# Side-chain changes in a minibinder against a Gilliamella MutS-like protein

The starting design is a 63-residue minibinder with three helices. Its target is a DNA mismatch repair protein MutS-like N-terminal domain-containing protein from Gilliamella, possibly represented here by one domain.

Target sequence: MNFSEKLAAQSKFKGILLFNDGVFLRAYNEGVYILTELLGYDFKVNAMQLKKYNYRWVVTCAFPLNKLNVRLPNAELTEFGSRYNYAYDIKDYSRWFAQYCHNENHATPVSLEVDEQHLSEKSVNSCRAIKCSDGVFLKLNQKQVNYLSNWQQGYYPSEIDTKFIQSLKKILLTHHNPTD

Starting design: NDDELYYYYEDYYQAFKQGEFDEEMLAGLIQLFQKAKENGNEEIAQGALKIIYKFLGFDDDDQ

A model of the two together, with the target as the first chain:
Amino acid sequence: MNFSEKLAAQSKFKGILLFNDGVFLRAYNEGVYILTELLGYDFKVNAMQLKKYNYRWVVTCAFPLNKLNVRLPNAELTEFGSRYNYAYDIKDYSRWFAQYCHNENHATPVSLEVDEQHLSEKSVNSCRAIKCSDGVFLKLNQKQVNYLSNWQQGYYPSEIDTKFIQSLKKILLTHHNPTD
Amino acid sequence: NDDELYYYYEDYYQAFKQGEFDEEMLAGLIQLFQKAKENGNEEIAQGALKIIYKFLGFDDDDQ
Repeated sequence: MNFSEKLAAQSKFKGILLFNDGVFLRAYNEGVYILTELLGYDFKVNAMQLKKYNYRWVVTCAFPLNKLNVRLPNAELTEFGSRYNYAYDIKDYSRWFAQYCHNENHATPVSLEVDEQHLSEKSVNSCRAIKCSDGVFLKLNQKQVNYLSNWQQGYYPSEIDTKFIQSLKKILLTHHNPTD
Repeated sequence: NDDELYYYYEDYYQAFKQGEFDEEMLAGLIQLFQKAKENGNEEIAQGALKIIYKFLGFDDDDQ
């Protein structure tokens, strides 16, 4: 289903169409209205104006594919993803949608800083090096063990493998001073 | 298109913030990083890498 077909199908359906999009289910327009305004989900709503489609405004949101049964337990599976029947008032939707269509500037700021205060605590244990008689032992945290266990040549871009090596090098250089 | 890169990045960032980020999302975010790099979008490329590094348990030092 191409993009124009998705928007047309959503406009004709009385409810939410959810389209498979990799690891996400994605909603457009009326589906976003139902999810966020009528069902009260706290999803990030992204509004964009599409030059390729005659500067048409589109709103979108998504949630993880594996959360479908938690979020919409009665959703019906389809070839393109899923659908969920839900009544809504077209005039209320149109009023809601219009609030996104008044600004030529993007209303969506891209946050490139990862806020560590909002991140899950995944790196509680730090990596350490332990000197022994004929070498050095490295104590790897569980995340580093998972990375190495899943590693295959060419699976990760070189930037990622390089960053891992740099993290180990930093630990080894910090630990070479025995007074510590 | 760079517009698609921005909202895909937002989806991954939201999932990561909510503790819903997993190995399947890691693979998808790596693809987003490569696409952003191909398009010359360094802002999205760096944002994706920061999430990847944090998820994989690498040190957060900016070198």

Helix 1 lies across target strand residues Asp21, Phe24, Arg26, Asn46 and Met48, and the following loop reaches target Arg71. Helices 2 and 3 and the tail cover a second patch around target Tyr147, Pro157 and Ile160.

All structures and outcomes here are computed predictions, with no laboratory measurement behind them. Each step modifies the working design, the best so far, and is compared with it.

## Step 1: Tyr7 to Met and Asp62 to Tyr

The predicted verdict on this pair is an improved binder. In helix 1, Met7 keeps the tyrosine's contacts with target Arg26 and Met48 and trades target Asn46 for Thr60, so a flexible chain may fit these strands better. Tail position 62 has no lasting contact before or after. Neither change is tested alone, and both enter the working design.

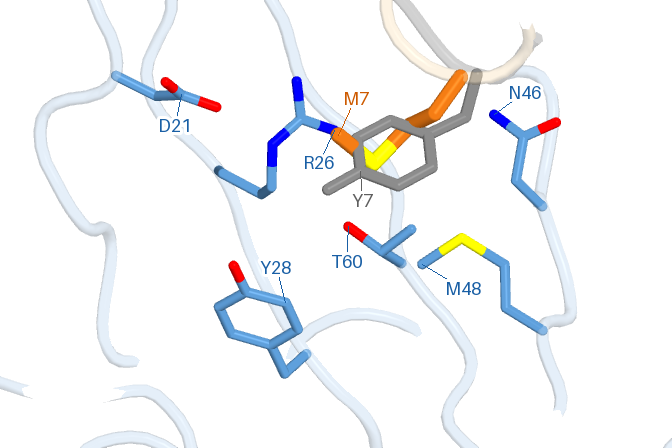
Tyr7 to Met, with the old side chain gray, the new one orange and target residues, including Arg26, Met48 and Thr60, blue. Each close-up shows one of several predicted models, with close polar atoms joined by dashes; only those that persist from model to model count as bonds in the text.

## Step 2: Glu20 to Met, Glu43 to Asp and Leu56 to Thr

These changes render the binder far less sticky in the prediction. Loop residue Met20 still rests on target Pro64 and Lys67 but loses the salt bridge to target Arg71. In helix 3, the shorter Asp43 largely withdraws from target Val110 and Leu112, while Thr56 meets target Ile160 instead of Tyr147. Any of these could contribute, and none is kept.

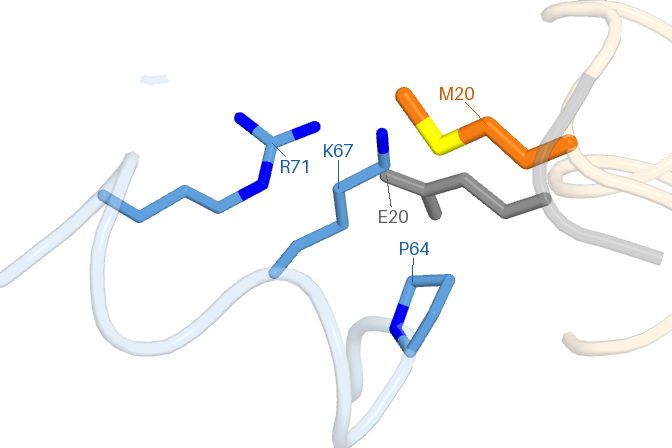
Glu20 to Met beside target Pro64, Lys67 and Arg71.

## Step 3: Tyr12 to Ile

As long as Tyr12 to Ile is included, the binder is expected to fall far short of the working design. Both side chains reach target Phe24 from helix 1, but branched isoleucine may match that ring less well than another aromatic does. Binder Tyr8 also loses its hydrogen bond to target Asp21. Tyr12 stays.

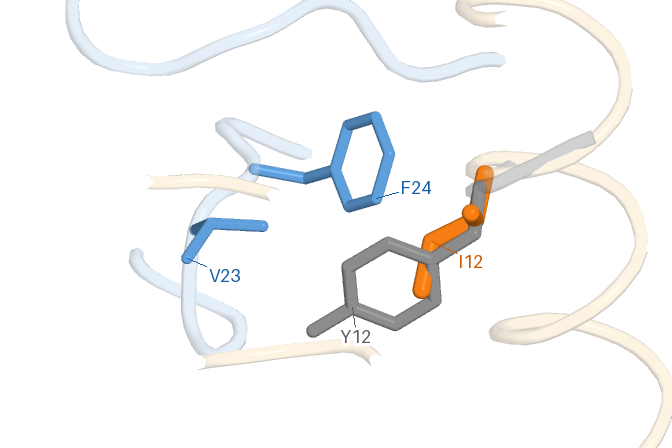
Tyr12 to Ile beside target Val23 and Phe24.

## Step 4: Asp11 to Met

For Asp11 to Met, the computed verdict is a greatly impaired binder. Asp11, in helix 1, lies against target Phe24 and forms a salt bridge with target Arg26. Methionine touches both, plus target Ala62, but nonpolar contact apparently cannot replace the charge pair. Binder Gln14 also loses its hydrogen bond to the target Lys44 backbone. The change is dropped.

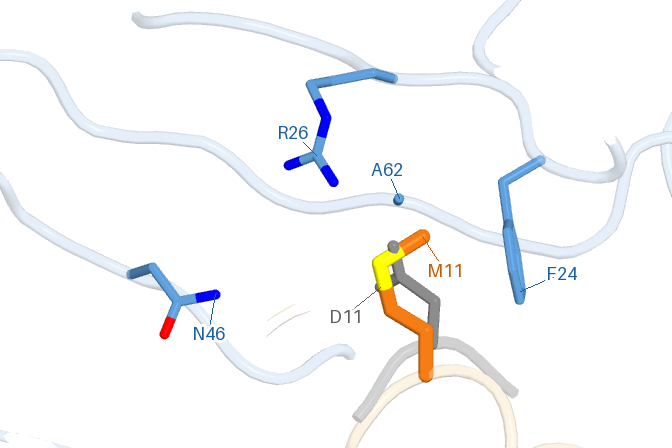
Asp11 to Met among target Phe24, Arg26, Asn46 and Ala62.

## Step 5: Tyr8 to Asp

Tyr8 to Asp makes the modelled binder much less sticky toward the target. The helix 1 tyrosine leans on target Asp21 and hydrogen-bonds to it. Aspartate instead puts a negative charge beside that carboxylate, which binder Asp11 now also approaches. Repulsion probably compounds the lost bond, and Tyr8 remains.

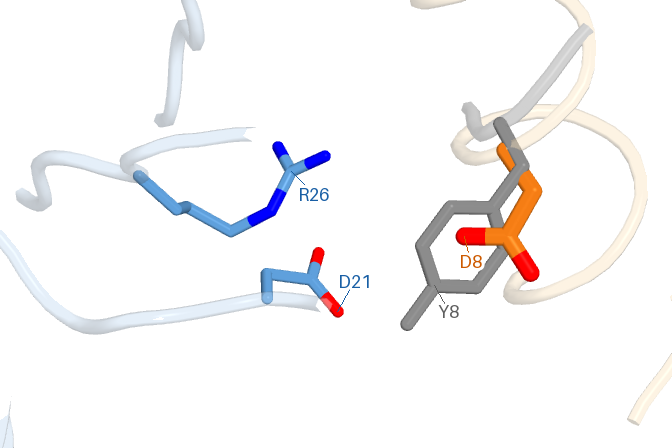
Tyr8 to Asp near target Asp21 and Arg26.

## Step 6: Tyr12 to Asp and Tyr62 to Gly

With both changes included, the binder is predicted to underperform the working design by a wide margin. Asp12 only grazes target Phe24, which the tyrosine covers, and position 62 remains unengaged. Losing the ring at 12 is the likelier cause, given step 3, although glycine could also matter. Both are discarded.

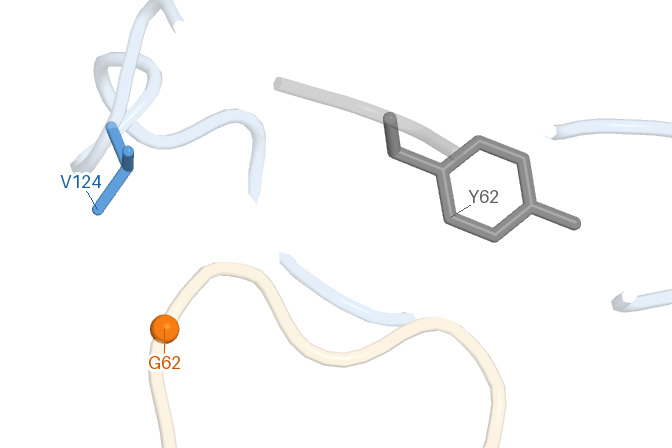
Tyr62 to Gly with target Val124, the old binder overlaid on the new pose.

## Step 7: Met7 to Glu

The prediction for Met7 to Glu is a severely impaired binder. Glutamate gains a salt bridge to target Arg26 but gives up target Met48 and Thr60, and binder Gln14 loses its bonds to the target backbone. Since target Arg26 already pairs with binder Asp11, another acid may add little while placing charge on a partly nonpolar surface. Met7 is retained.

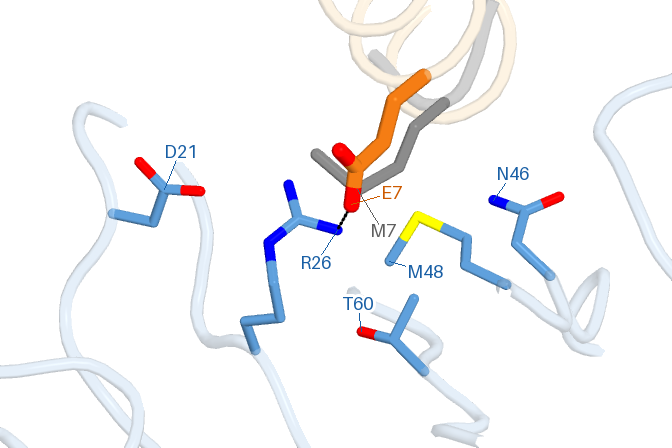
Met7 to Glu near target Arg26, Met48 and Thr60.

## Step 8: Glu10 to Asn

Glu10 to Asn is predicted to make the binder stickier. The helix 1 glutamate merely brushes its target neighbours. Asparagine settles against target Lys44 and Pro109 and hydrogen-bonds to target Asn46 and the backbone of target Thr108 and Val110. Its amide both donates and accepts hydrogen bonds, which plausibly suits this site between strand and loop. Asn10 joins the working design.

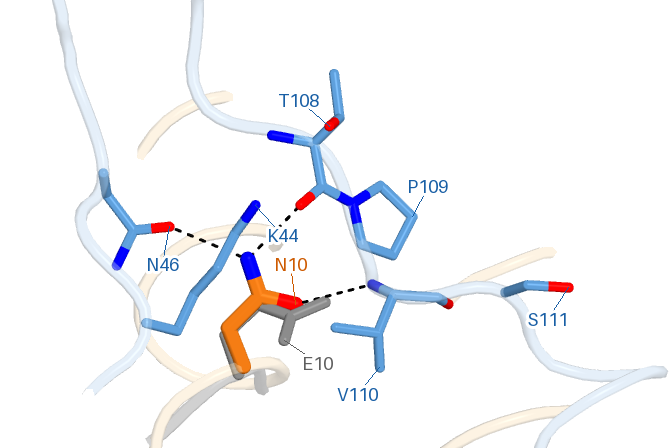
Glu10 to Asn among target Lys44, Asn46, Thr108, Pro109 and Val110.

## Step 9: Asp3 to Leu, Phe16 to Leu and Asp59 to Thr

Carrying these changes, the binder is expected to outbind the working design. Early in helix 1, Leu3 makes a nonpolar contact with target Met48, which aspartate hardly reaches. Leu16 keeps little of the phenylalanine's contact with target Leu119, and the previously free loop position 59 now skims target Leu119 and Ser123. The contributions cannot be separated, and all three are carried forward.

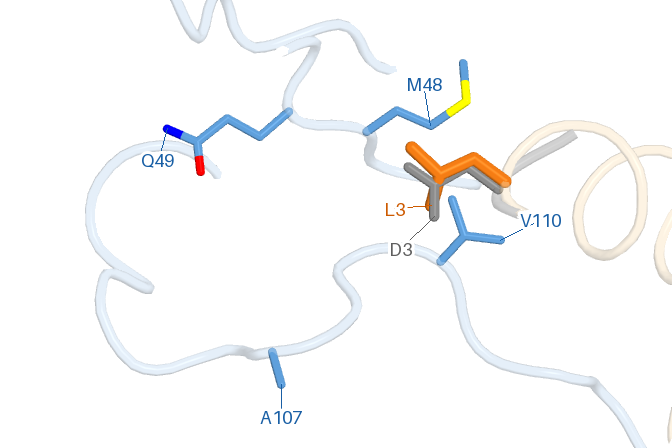
Asp3 to Leu near target Met48, Gln49, Ala107 and Val110.

## Step 10: Tyr9 to Leu, Asn10 to Met and Asp11 to Tyr

The modelled verdict here is a greatly impaired binder. The original helix 1 residues supply, respectively, contact with target Leu112, hydrogen bonds to target Asn46 and the nearby loop, and the salt bridge to target Arg26. No replacement holds a consistent contact, and the binder sits differently, perhaps because adjacent anchors vanish together. The working design is unchanged.

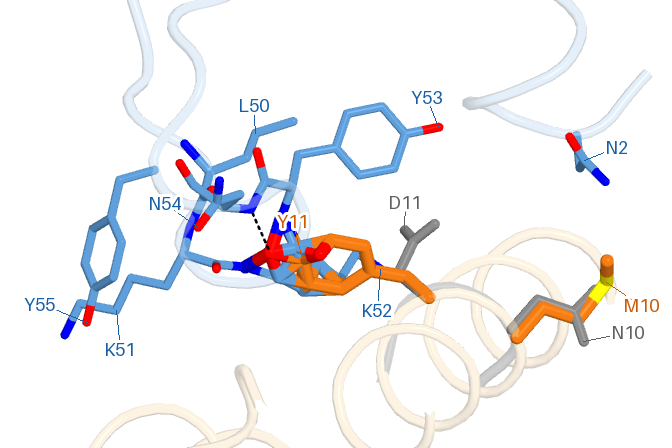
Asn10 to Met and Asp11 to Tyr with target Asn2 and Leu50 through Tyr55, the old binder overlaid on the new pose.

## Step 11: Met7 to Val and Tyr62 to Asp

This pair leaves the binder about as sticky as before in the prediction. Val7 keeps target Asn46 but no longer reaches target Arg26, Met48 or Thr60, and Asp62 loses the tyrosine's contact with target Lys170. Those contacts appear dispensable here, or are offset by new ones such as binder Tyr6 and Tyr9 against target Pro109. Neither change is adopted.

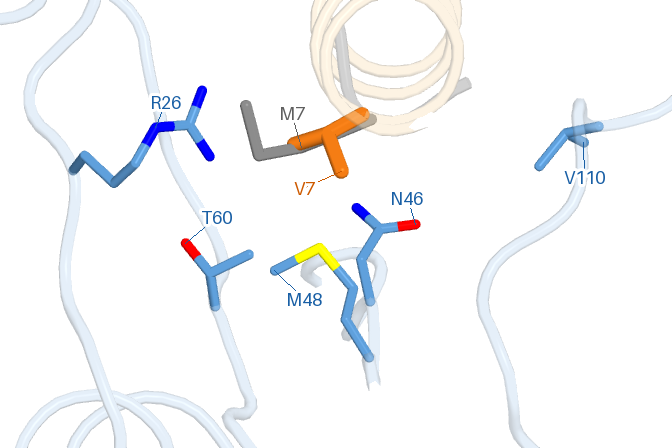
Met7 to Val near target Arg26, Asn46, Met48 and Thr60.

## Step 12: Asp11 to Ala, Lys50 to Arg and Leu56 to Pro

As long as these changes are present, predicted binding trails the working design badly. Ala11 loses the salt bridge to target Arg26, and Arg50, though still positive, loses the one to target Glu116. Pro56 leaves target Tyr147 and may distort helix 3. The binder shifts on the target, no single cause is isolated, and the set is dropped.

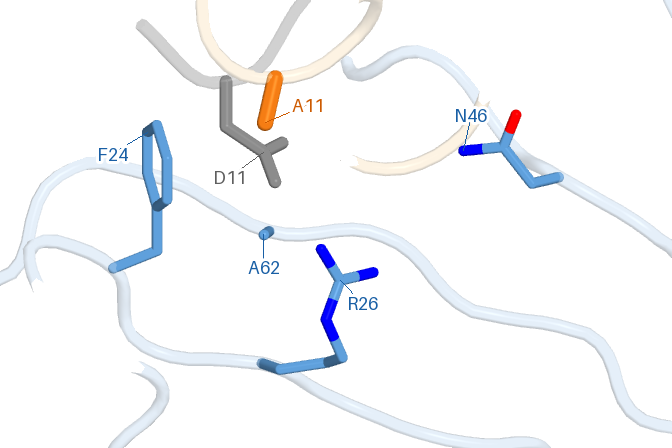
Asp11 to Ala among target Phe24, Arg26, Asn46 and Ala62.

## Step 13: Asn10 to Arg and Glu23 to Lys

The computed result is a strongly impaired binder. Arg10 still bonds to target Asn46 but exchanges backbone bonds at target Ser111 and Glu113 for Thr108. In helix 2, position 23 moves from the edge of target Asn150 to target Leu138 and Leu172 as the binder shifts. Arginine's bulk or the added positive charge may displace it. Neither change is kept.

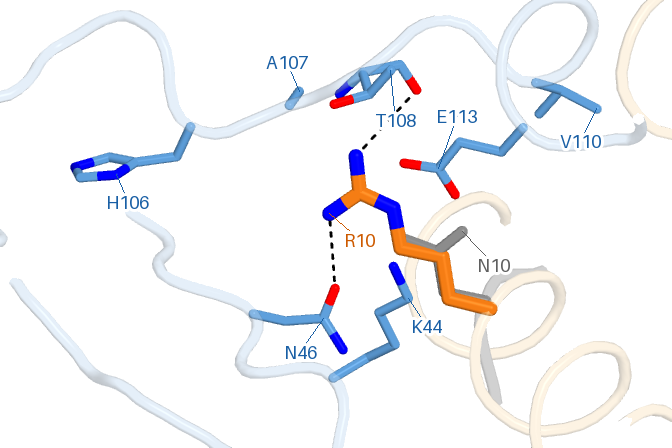
Asn10 to Arg near target Asn46, Ala107, Thr108 and Glu113.

## Step 14: Leu3 to Trp and Glu20 to Leu

Together these render the modelled binder far less sticky. Trp3 keeps target Met48 and adds target Leu50. Leu20 stays against target Pro64 and Lys67 but cannot pair with target Arg71. The parallel with step 2 suggests that this salt bridge matters, though neither step isolates it. Leu3 and Glu20 remain.

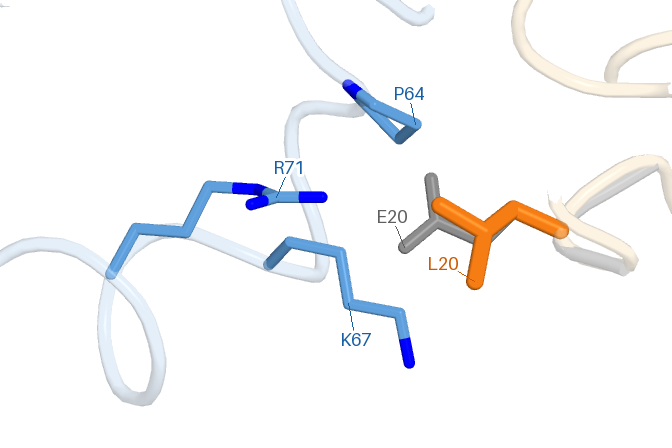
Glu20 to Leu beside target Pro64, Lys67 and Arg71.

## Step 15: Asn10 to Val and Tyr53 to Glu

With this pair included, the binder is expected to underperform the working design. Val10 touches target Lys44, but its side chain cannot form hydrogen bonds. In helix 3, Glu53 gains a salt bridge to target Lys163 while losing the tyrosine's contact with target Ile160. The new charge pair seems insufficient to cover the losses, and both changes are set aside.

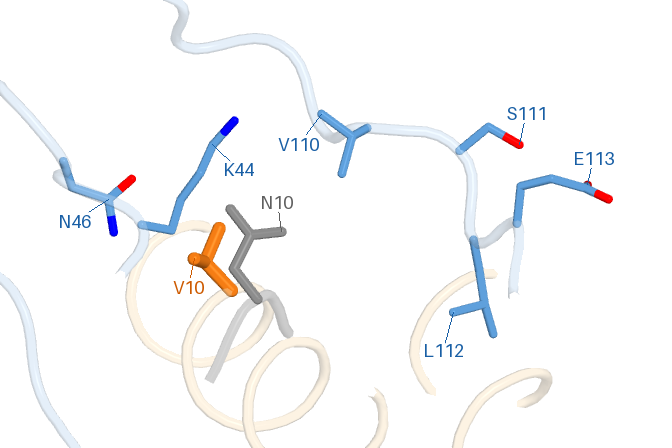
Asn10 to Val near target Lys44, Asn46, Ser111 and Glu113.

## Step 16: Asp11 to Met, Gln18 to Glu and Glu43 to Arg

The predicted verdict is a heavily impaired binder. Glu18, in helix 1, trades hydrogen bonds to target Asp42 and Arg71 for a salt bridge with the latter. Arg43 leaves target Leu112 to pair with target Glu113. Met11 again lacks the bridge to target Arg26, and step 4 suggests that this change could suffice to explain the result. None is retained.

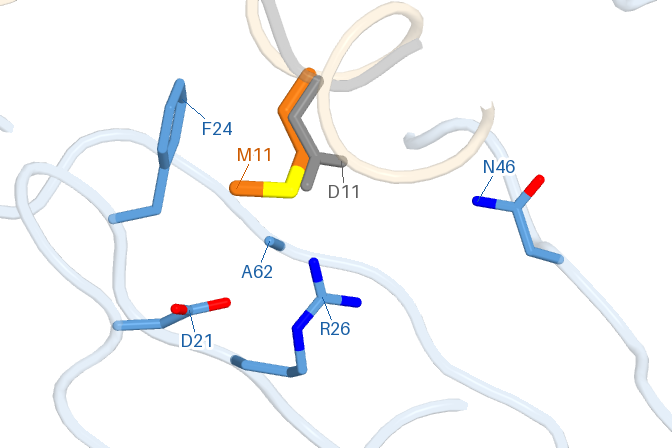
Asp11 to Met among target Asp21, Phe24, Arg26 and Ala62.

## Step 17: Asp11 to Ala

Alone, Asp11 to Ala lowers the binder's predicted stickiness. Alanine still touches target Phe24, but the salt bridge to target Arg26 is gone, as are binder Asn10's bonds to the target backbone. Small and large nonpolar replacements both do worse, which points to the missing carboxylate. Asp11 stays.

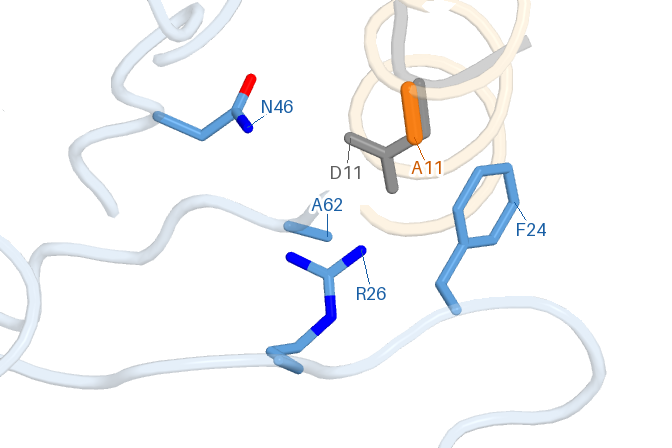
Asp11 to Ala beside target Phe24, Arg26, Asn46 and Ala62.

## Step 18: Gln14 to Pro, Leu49 to Tyr and Lys54 to Glu

With these changes, the binder is predicted to fall far behind the working design. Beforehand, Gln14 bonds to the backbone of target Lys44 and Ala62, while in helix 3 Leu49 meets target Glu159 and Lys54 bonds to the target His118 backbone. The variant cannot be placed reliably, so its contacts offer no explanation, although proline may disrupt helix 1. The set is discarded.

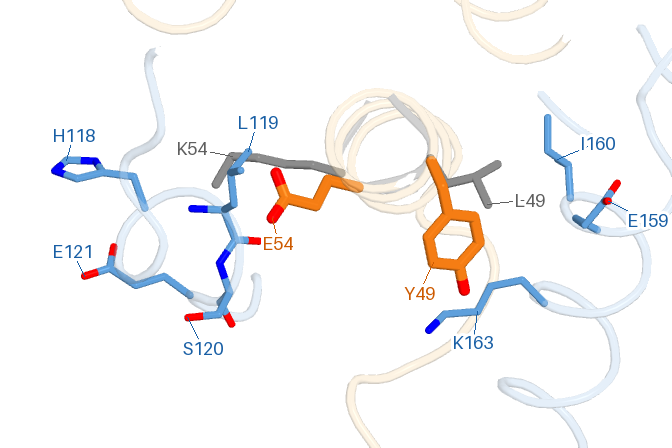
Lys54 to Glu and Leu49 to Tyr with target His118, Leu119 and Glu159, the variant overlaid on the earlier design's pose.

## The final design and what the target favors

The best design overall comes from step 9 and is predicted to bind far better than the start, with a confidently modelled interface. It carries Asp3 to Leu, Tyr7 to Met, Glu10 to Asn, Phe16 to Leu, Asp59 to Thr and Asp62 to Tyr.

Final design: NDLELYMYYNDYYQALKQGEFDEEMLAGLIQLFQKAKENGNEEIAQGALKIIYKFLGFTDDYQ

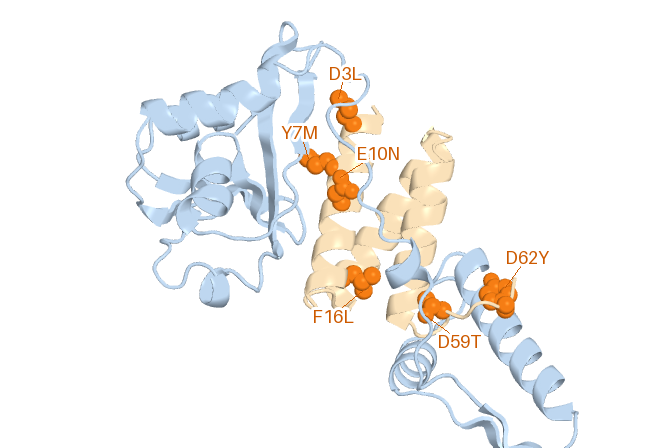
The final complex, with the target pale blue, the binder pale orange and side chains that differ from the start as orange spheres.

The predictions favor a closely matched face on helix 1. Single changes support Tyr8 as a hydrogen-bond donor to target Asp21, the small amide of Asn10 between target Asn46 and the adjacent loop, the acid of Asp11 against target Arg26, and aromatic Tyr12 on target Phe24. Binder position 7 favors an uncharged chain, with methionine retained and valine apparently tolerated.

Evidence from combined changes is less direct. It favors leucine at binder position 3 against target Met48, an acid at 20 for target Arg71, and Gln14 bonded to the target backbone. It also supports keeping the bulky binder residues Tyr53 and Leu56 on target Ile160 and Tyr147.

The predictions argue against acids at binder positions 7 and 8, nonpolar replacements for Asp11 and loss of the ring at 12, and more tentatively against prolines in the helices. They do not favor variants that gain a salt bridge while giving up established packing or hydrogen bonds.